Engineer: A phenylalanine on one of the target's helices lies beside the strand that our minibinder pairs with. The target is a GntR family transcriptional regulator from Micromonospora.

Target sequence: MPTPHYGQPRYRVIADELRQRIKGGVIPPGGLLPTESVLTAEFRASRGTIRQAIAVLRDEHLVVTEHGRGTYVNPHQHESRPGDGRETETRQRQVPADPEIAALFAVEAGTTLVEQQDVTRINGAVEAVVRAYRLRREKQ

Starting binder: QPEEYVLIIDIPDEDGKLEAFILKATVTRGRTTRLVIEPDPDRELNVWITRDGETLPIYVEPEDR

Backbone model:
């Protein structure tokens, strides 16, 4: 018996496991959790127990549930708190690829890319700038 | 189906000058590629790339506090 002296309710054990998957990147920010049916089978637990585990994660702001879409990992797990001075600004644009980026994609310079830029500041000072590029795809 | 991303990450050094790091990542449907970035000996960044559709933004957050 691995932990009879320190036993937690089953839903907390399941919540701890899911939390580790989220923090370890197995379930990414914005990614969907497995359905309740899948989780029930995986953990061999009742739907009520699974819902309690998800409720723990929701109360911790690690996941969000949307009707018709399911439950997914909160993409903003470390939102700014009042008084910490952290702010993030995001924009998305289409831009022509410069020669360096074009070479990395093996495309011609000037090819249209989708750019998402996130600027994070603490008390007005830039902490990080992230620019993510992908090729624009045509509809099927 | 996999999609390729190029990330340019600018982080201020100890003098406040931005230092750029360039990464290439492949994102697969239903999964996030997690990248760990070590731009200098004193800092490590966790980078997440999430795709929820054809035009959805990706999320990238530094882990430093």
């Amino acid at each position: 018996m691995p932990t009879p002296h320190y036993g937690q309710p089953r839903y907390r054990v399941i919540a701890d496991e899911l939390r580790q998957r989220i923090k370890g990147g197995v379930i990414p920010p914005g990614g969907l959790l497995p359905t309740e049916s899948v989780l029930t089978a995986e953990f061999r637990a009742s739907r009520g127990t699974i819902r309690q585990a998800i409720a723990v994660l929701r109360d911790e702001h690690l996941v969000v549930t949307e009707h018709g879409r399911g439950t997914y990992v909160n993409p903003h797990q470390h939102e700014s708190r009042p008084g910490d001075g952290r702010e993030t600004e995001t924009r998305q644009r289409q831009v022509p690829a410069d020669p360096e980026i074009a070479a990395l994609f093996a495309v011609e310079a000037g090819t249209t890319l989708v750019e998402q830029q996130d600027v994070t500041r603490i008390n007005g000072a830039v902490e990080a700038v992230v620019r993510a590029y992908r090729l624009r795809r045509e509809k099927q | 189906q996999p999609e390729e991303y190029v990330l340019i990450i600018d982080i201020p050094d100890e003098d406040g000058k931005l230092e750029a790091f360039i990464l290439k990542a492949t994102v697969t449907r239903g999964r996030t590629t997690r990248l760990v970035i070590e731009p200098d000996p004193d800092r490590e960044l966790n980078v997440w790339i999430t795709r929820d559709g054809e035009t959805l933004p990706i999320y990238v957050e530094p882990e430093d506090r």

Analyst: That is the target's Phe105, and the binder's first strand runs along target residues Val129 to Tyr133. All structures and outcomes here are computed, not measured.

Engineer: Mutations are always in the binder. What about Ile9Lys + Arg31Leu? Ile9 rests on the target's Val130, while Arg31 has no steady partner.

Analyst: The candidate is predicted to weaken binding, and no reliable pose emerges. Lysine probably suits that nonpolar valine poorly, though the mutations aren't separated here.

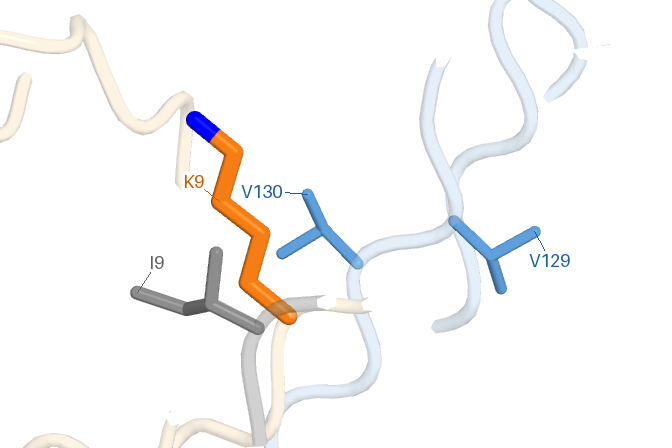
Ile9Lys near the target's Val129 and Val130, with the old side chain gray, the new one orange and target residues blue. The close-ups each come from a single predicted structure, whose polar contacts are dashed; the discussion ignores those that don't recur across predictions.

Engineer: Glu4Leu + Pro62Ile? Glu4 only grazes the target's Phe105, Tyr133 and Arg134, and strand 5's Pro62 holds nothing.

Analyst: The modelled interaction gets stronger, making this the incumbent. The pose shifts and Leu4 packs against Phe105, plausibly a better partner for leucine than for a carboxylate. Ile62 finds no lasting contact.

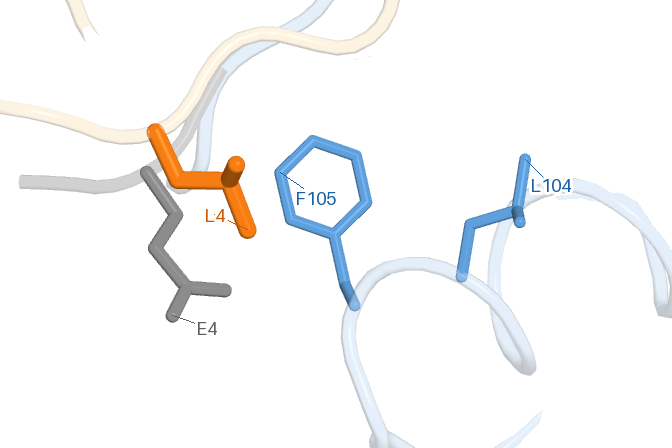
Glu4Leu with the target's Leu104 and Phe105.

Engineer: Arg34Pro + Arg51Phe + Tyr59Gln? Only Arg51, in strand 4, now has a steady contact, against the target's Arg137.

Analyst: It is superior by the score, so all three stay. Phe51 brushes Arg137 and Gln59 the target's His76. In a shifted pose, binder Glu3 packs on Arg137. Removing repulsion between the arginines may help.

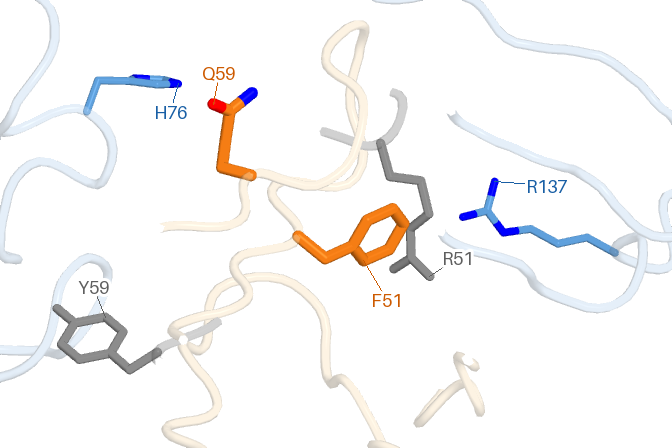
Arg51Phe and Tyr59Gln with the target's His76 and Arg137, the old binder overlaid on the new pose.

Engineer: Val6Lys + Leu56Asn? Val6 touches the target's Leu104 and Phe105 and pairs with Tyr133's backbone. Leu56 has no regular contact.

Analyst: Predicted binding weakens sharply, with no dependable pose. A charge pushed into that hydrophobic patch is the likely cause.

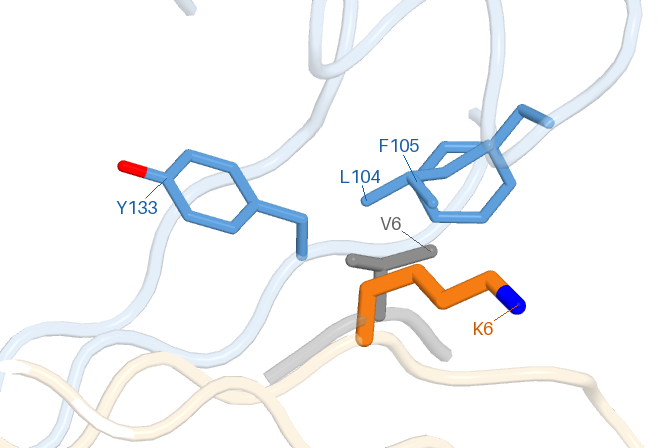
Val6Lys with the target's Leu104, Phe105 and Tyr133.

Engineer: Asp10Pro + Ile58Tyr? Asp10 pairs with the backbone of the target's Val129 and salt-bridges Arg131. Ile58 contacts its Ala132 and makes a backbone hydrogen bond to Gln116.

Analyst: This is far inferior by the score, and its placement is uncertain. Proline lacks both the charge and the amide hydrogen used in strand pairing, while tyrosine may be too bulky. Either could be responsible.

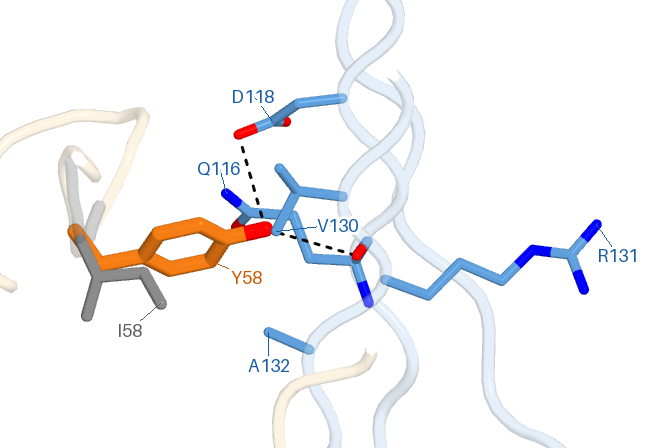
Ile58Tyr with the target's Gln116, Asp118, Val130, Arg131 and Ala132.

Engineer: Glu3Asn + Tyr5Trp + Val6Leu? Glu3 salt-bridges the target's Arg137, Tyr5 leans on its Arg134, and Val6 sits against Phe105.

Analyst: The modelled interaction gets weaker. The pose shifts, with Trp5 spreading over the target's Ala132 to Arg134 and Leu6 reaching its Ile101, but Asn3 holds nothing. The lost salt bridge may outweigh the extra packing.

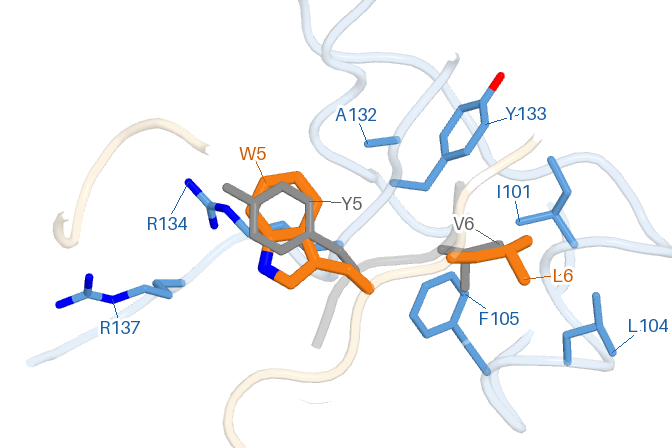
Val6Leu and Tyr5Trp with the target's Ile101, Leu104, Phe105, Ala132, Tyr133, Arg134 and Arg137.

Engineer: Leu7Arg + Lys24Ala? Leu7 covers the target's Ala132. Lys24, from strand 2, lies against its Leu104 and hydrogen-bonds to that backbone.

Analyst: The pair is predicted to weaken binding greatly, leaving no convincing pose. Arginine brings charge to a nonpolar spot and alanine cannot make lysine's bond, so both are suspects.

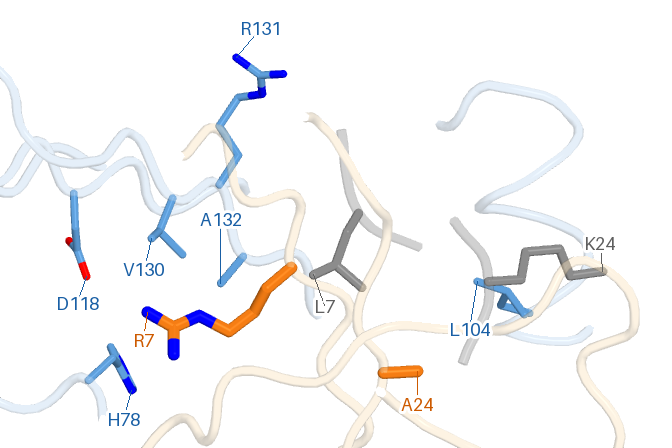
Leu7Arg and Lys24Ala with the target's His78, Leu104, Asp118, Val130, Arg131 and Ala132.

Engineer: Ile58Leu alone? The isoleucine still contacts the target's Gln116 and Ala132.

Analyst: The modelled interaction gets stronger, and Leu58 is carried forward. The pose moves, keeping the Gln116 bond but losing the Ala132 packing. The contacts don't explain the gain.

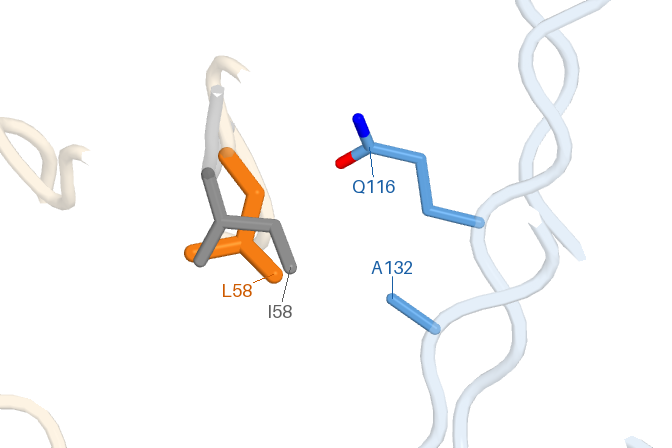
Ile58Leu with the target's Gln116 and Ala132.

Engineer: Trp48Phe + Glu61Leu? Strand 4's Trp48 rests on the target's Pro29, and Glu61 on its His78.

Analyst: These are predicted to strengthen binding and join the incumbent. Phe48 touches the target's Pro28 and Pro29, and Leu61 its Pro29 and His78. Proline rings offer nonpolar surface, which probably suits both.

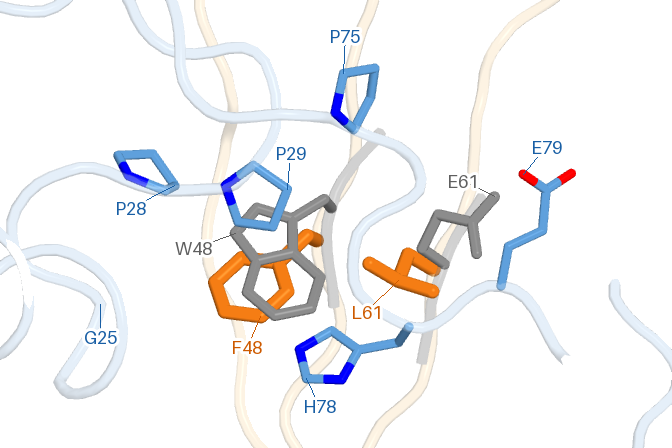
Trp48Phe and Glu61Leu with the target's Gly25, Pro28, Pro29, Pro75, His78 and Glu79.

Engineer: Glu44Asp + Gln59Tyr? Neither old residue has a steady target contact.

Analyst: It is inferior by the score. Tyr59 settles against the target's Arg69 and Asp44 stays free, which offers no clear reason for the decline.

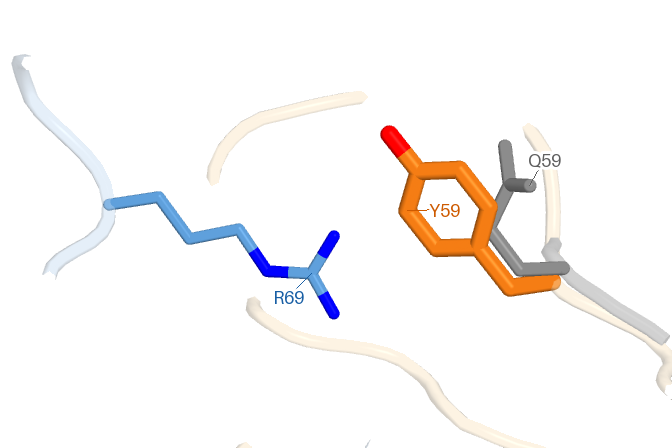
Gln59Tyr with the target's Arg69.

Engineer: And Glu44Asp + Glu54Asp + Pro57Ser + Gln59Tyr? Glu54, in a loop, skims the target's Arg137, and Pro57 its Gln116.

Analyst: The modelled interaction gets stronger, and all four are kept. The pose shifts: Asp54 salt-bridges Arg137, Tyr59 packs on the target's Pro28 and Arg86, and binder Tyr5 hydrogen-bonds to Arg134. Given the previous candidate, Asp54, Ser57 or both make the difference, perhaps through the new salt bridge.

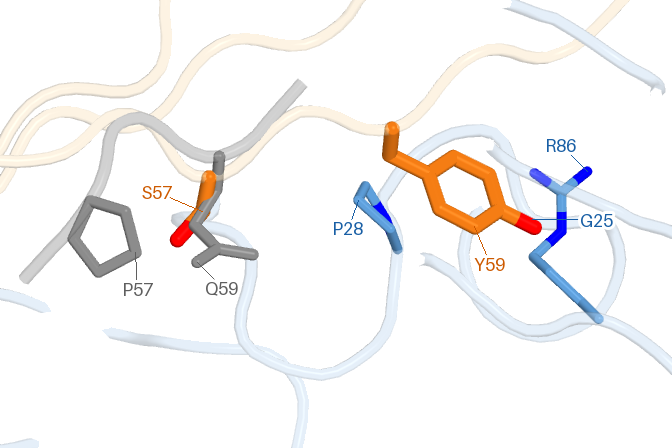
Gln59Tyr and Pro57Ser with the target's Gly25, Pro28 and Arg86, the old binder overlaid on the new pose.

Engineer: Val6Thr + Lys24Phe? Both old residues touch the target's Leu104, and Val6 also meets Phe105.

Analyst: Predicted binding weakens. Thr6 keeps Phe105 and the strand pairing but lets go of Leu104. Phe24 packs there without lysine's hydrogen bond. Either loss could matter.

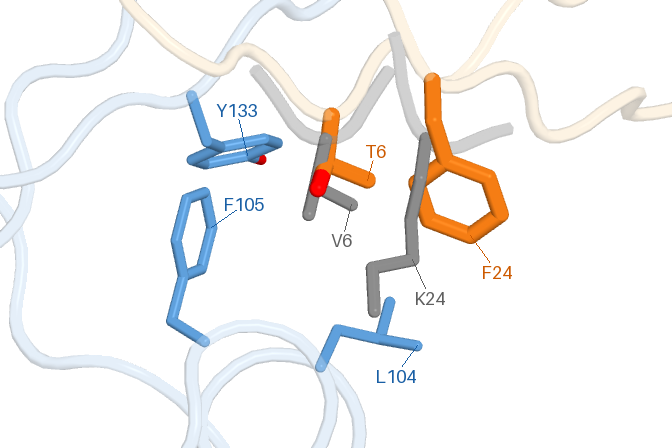
Val6Thr and Lys24Phe with the target's Leu104, Phe105 and Tyr133.

Engineer: Tyr5Glu + Ile8Tyr + Ile11Tyr? Tyr5 spans the target's Ala132 to Arg134. Ile8 touches its Ile101 and Tyr133 and pairs with Arg131's backbone, and Ile11 covers Ala128.

Analyst: The modelled interaction gets much weaker. The binder sits differently, with neither new tyrosine engaged and Glu5 just grazing the target's Glu100. Losing Tyr5's ring while crowding the strand probably disrupts the pairing.

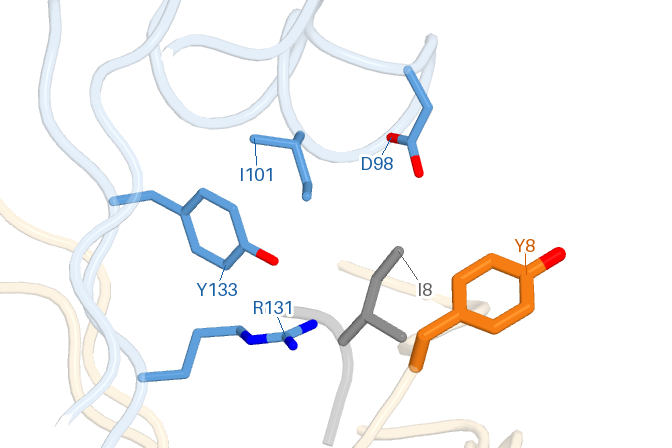
Ile8Tyr with the target's Asp98, Ile101, Arg131 and Tyr133.

Engineer: Ile8Val + Arg31Leu + Leu61Phe? Of the old residues, only Ile8 now has steady contacts, the ones just described.

Analyst: It is about level by the score, so the incumbent stays. Val8 loses Ile101 but keeps the pairing, Phe61 brushes the target's Arg86 and Glu127, and Leu31 is idle. That tolerance points to Ile9Lys as the first candidate's problem.

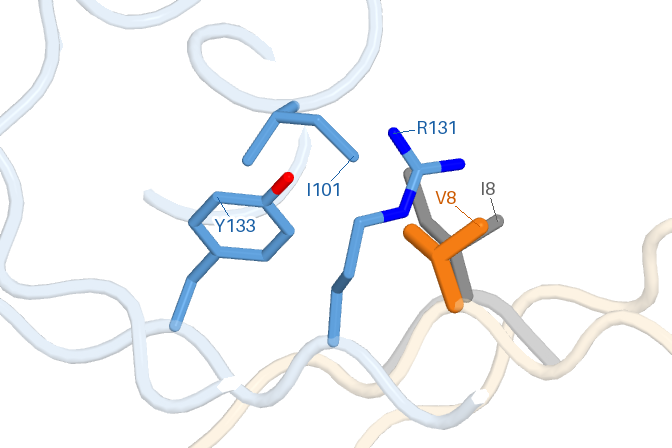
Ile8Val with the target's Ile101, Arg131 and Tyr133.

Engineer: Glu3Asp + Phe48Leu + Leu58Glu? Glu3 touches the target's Arg134 and Arg137, Phe48 its Val26 and Pro28, and Leu58 its Asp118 and Val130.

Analyst: This is predicted to weaken binding severely. In a shifted pose, Asp3 retains the Arg137 salt bridge, but Leu48 and Glu58 disengage. Lost hydrophobic packing and an acid near Asp118 are plausible causes.

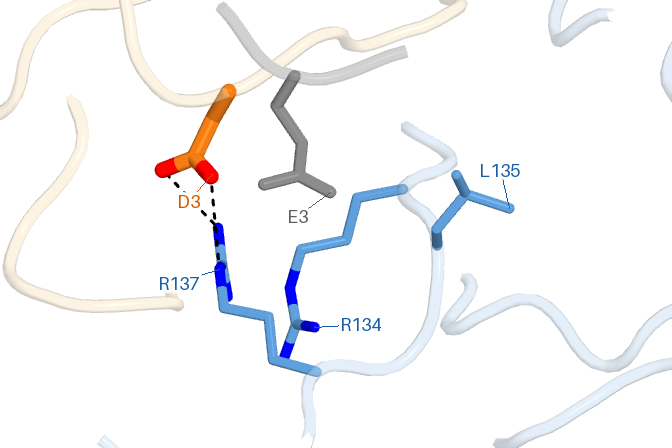
Glu3Asp with the target's Arg134, Leu135 and Arg137.

Engineer: Glu3Gly alone, at the residue that salt-bridges the target's Arg137?

Analyst: It is inferior by the score. Gly3 holds nothing, and binder residues Gly53 and Asp54 also lose their bonds to Arg137. The glutamate may help position that arginine for the loop.

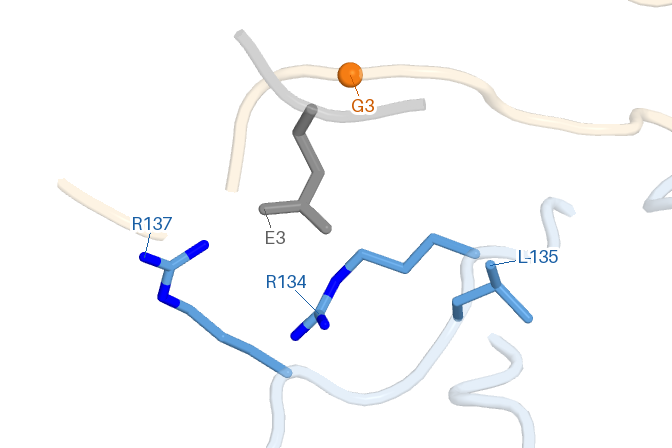
Glu3Gly with the target's Arg134, Leu135 and Arg137.

Engineer: Which design comes out best?

Analyst: The one completed by Glu44Asp + Glu54Asp + Pro57Ser + Gln59Tyr. It is far superior to the start by the score, with a confidently predicted interface.

Final binder: QPELYVLIIDIPDEDGKLEAFILKATVTRGRTTPLVIEPDPDRDLNVFITFDGDTLSLYVLIEDR

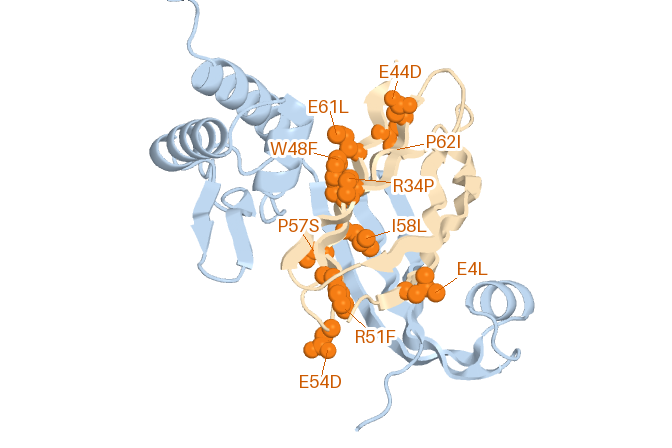
The final complex, target pale blue and binder pale orange, with side chains that differ from the start as orange spheres.

Engineer: What does this target want from a binder?

Analyst: The predictions favor an unbroken first strand, paired through binder positions 6, 8 and 10. Leu4 and Val6 give the target's Phe105 nonpolar partners, Tyr5 lays a ring along its Arg134, and aliphatic residues at 7, 8, 9 and 11 cover its strand. Binder Lys24 bonds to Leu104's backbone.

They also favor acids facing the target's arginines, with Glu3 and Asp54 at Arg137 and Asp10 at Arg131. Binder Phe48 and Tyr59 supply rings for the target's Pro28, and Leu58 suits its Val130.

They argue against removing the acid at 3. Since the other losses come from combined mutations, the remaining cautions are less certain: avoid charge at 6, 7, 9 or 58, proline at 10, bulky rings at 8 or 11, and a positive side chain beside the target's Arg137.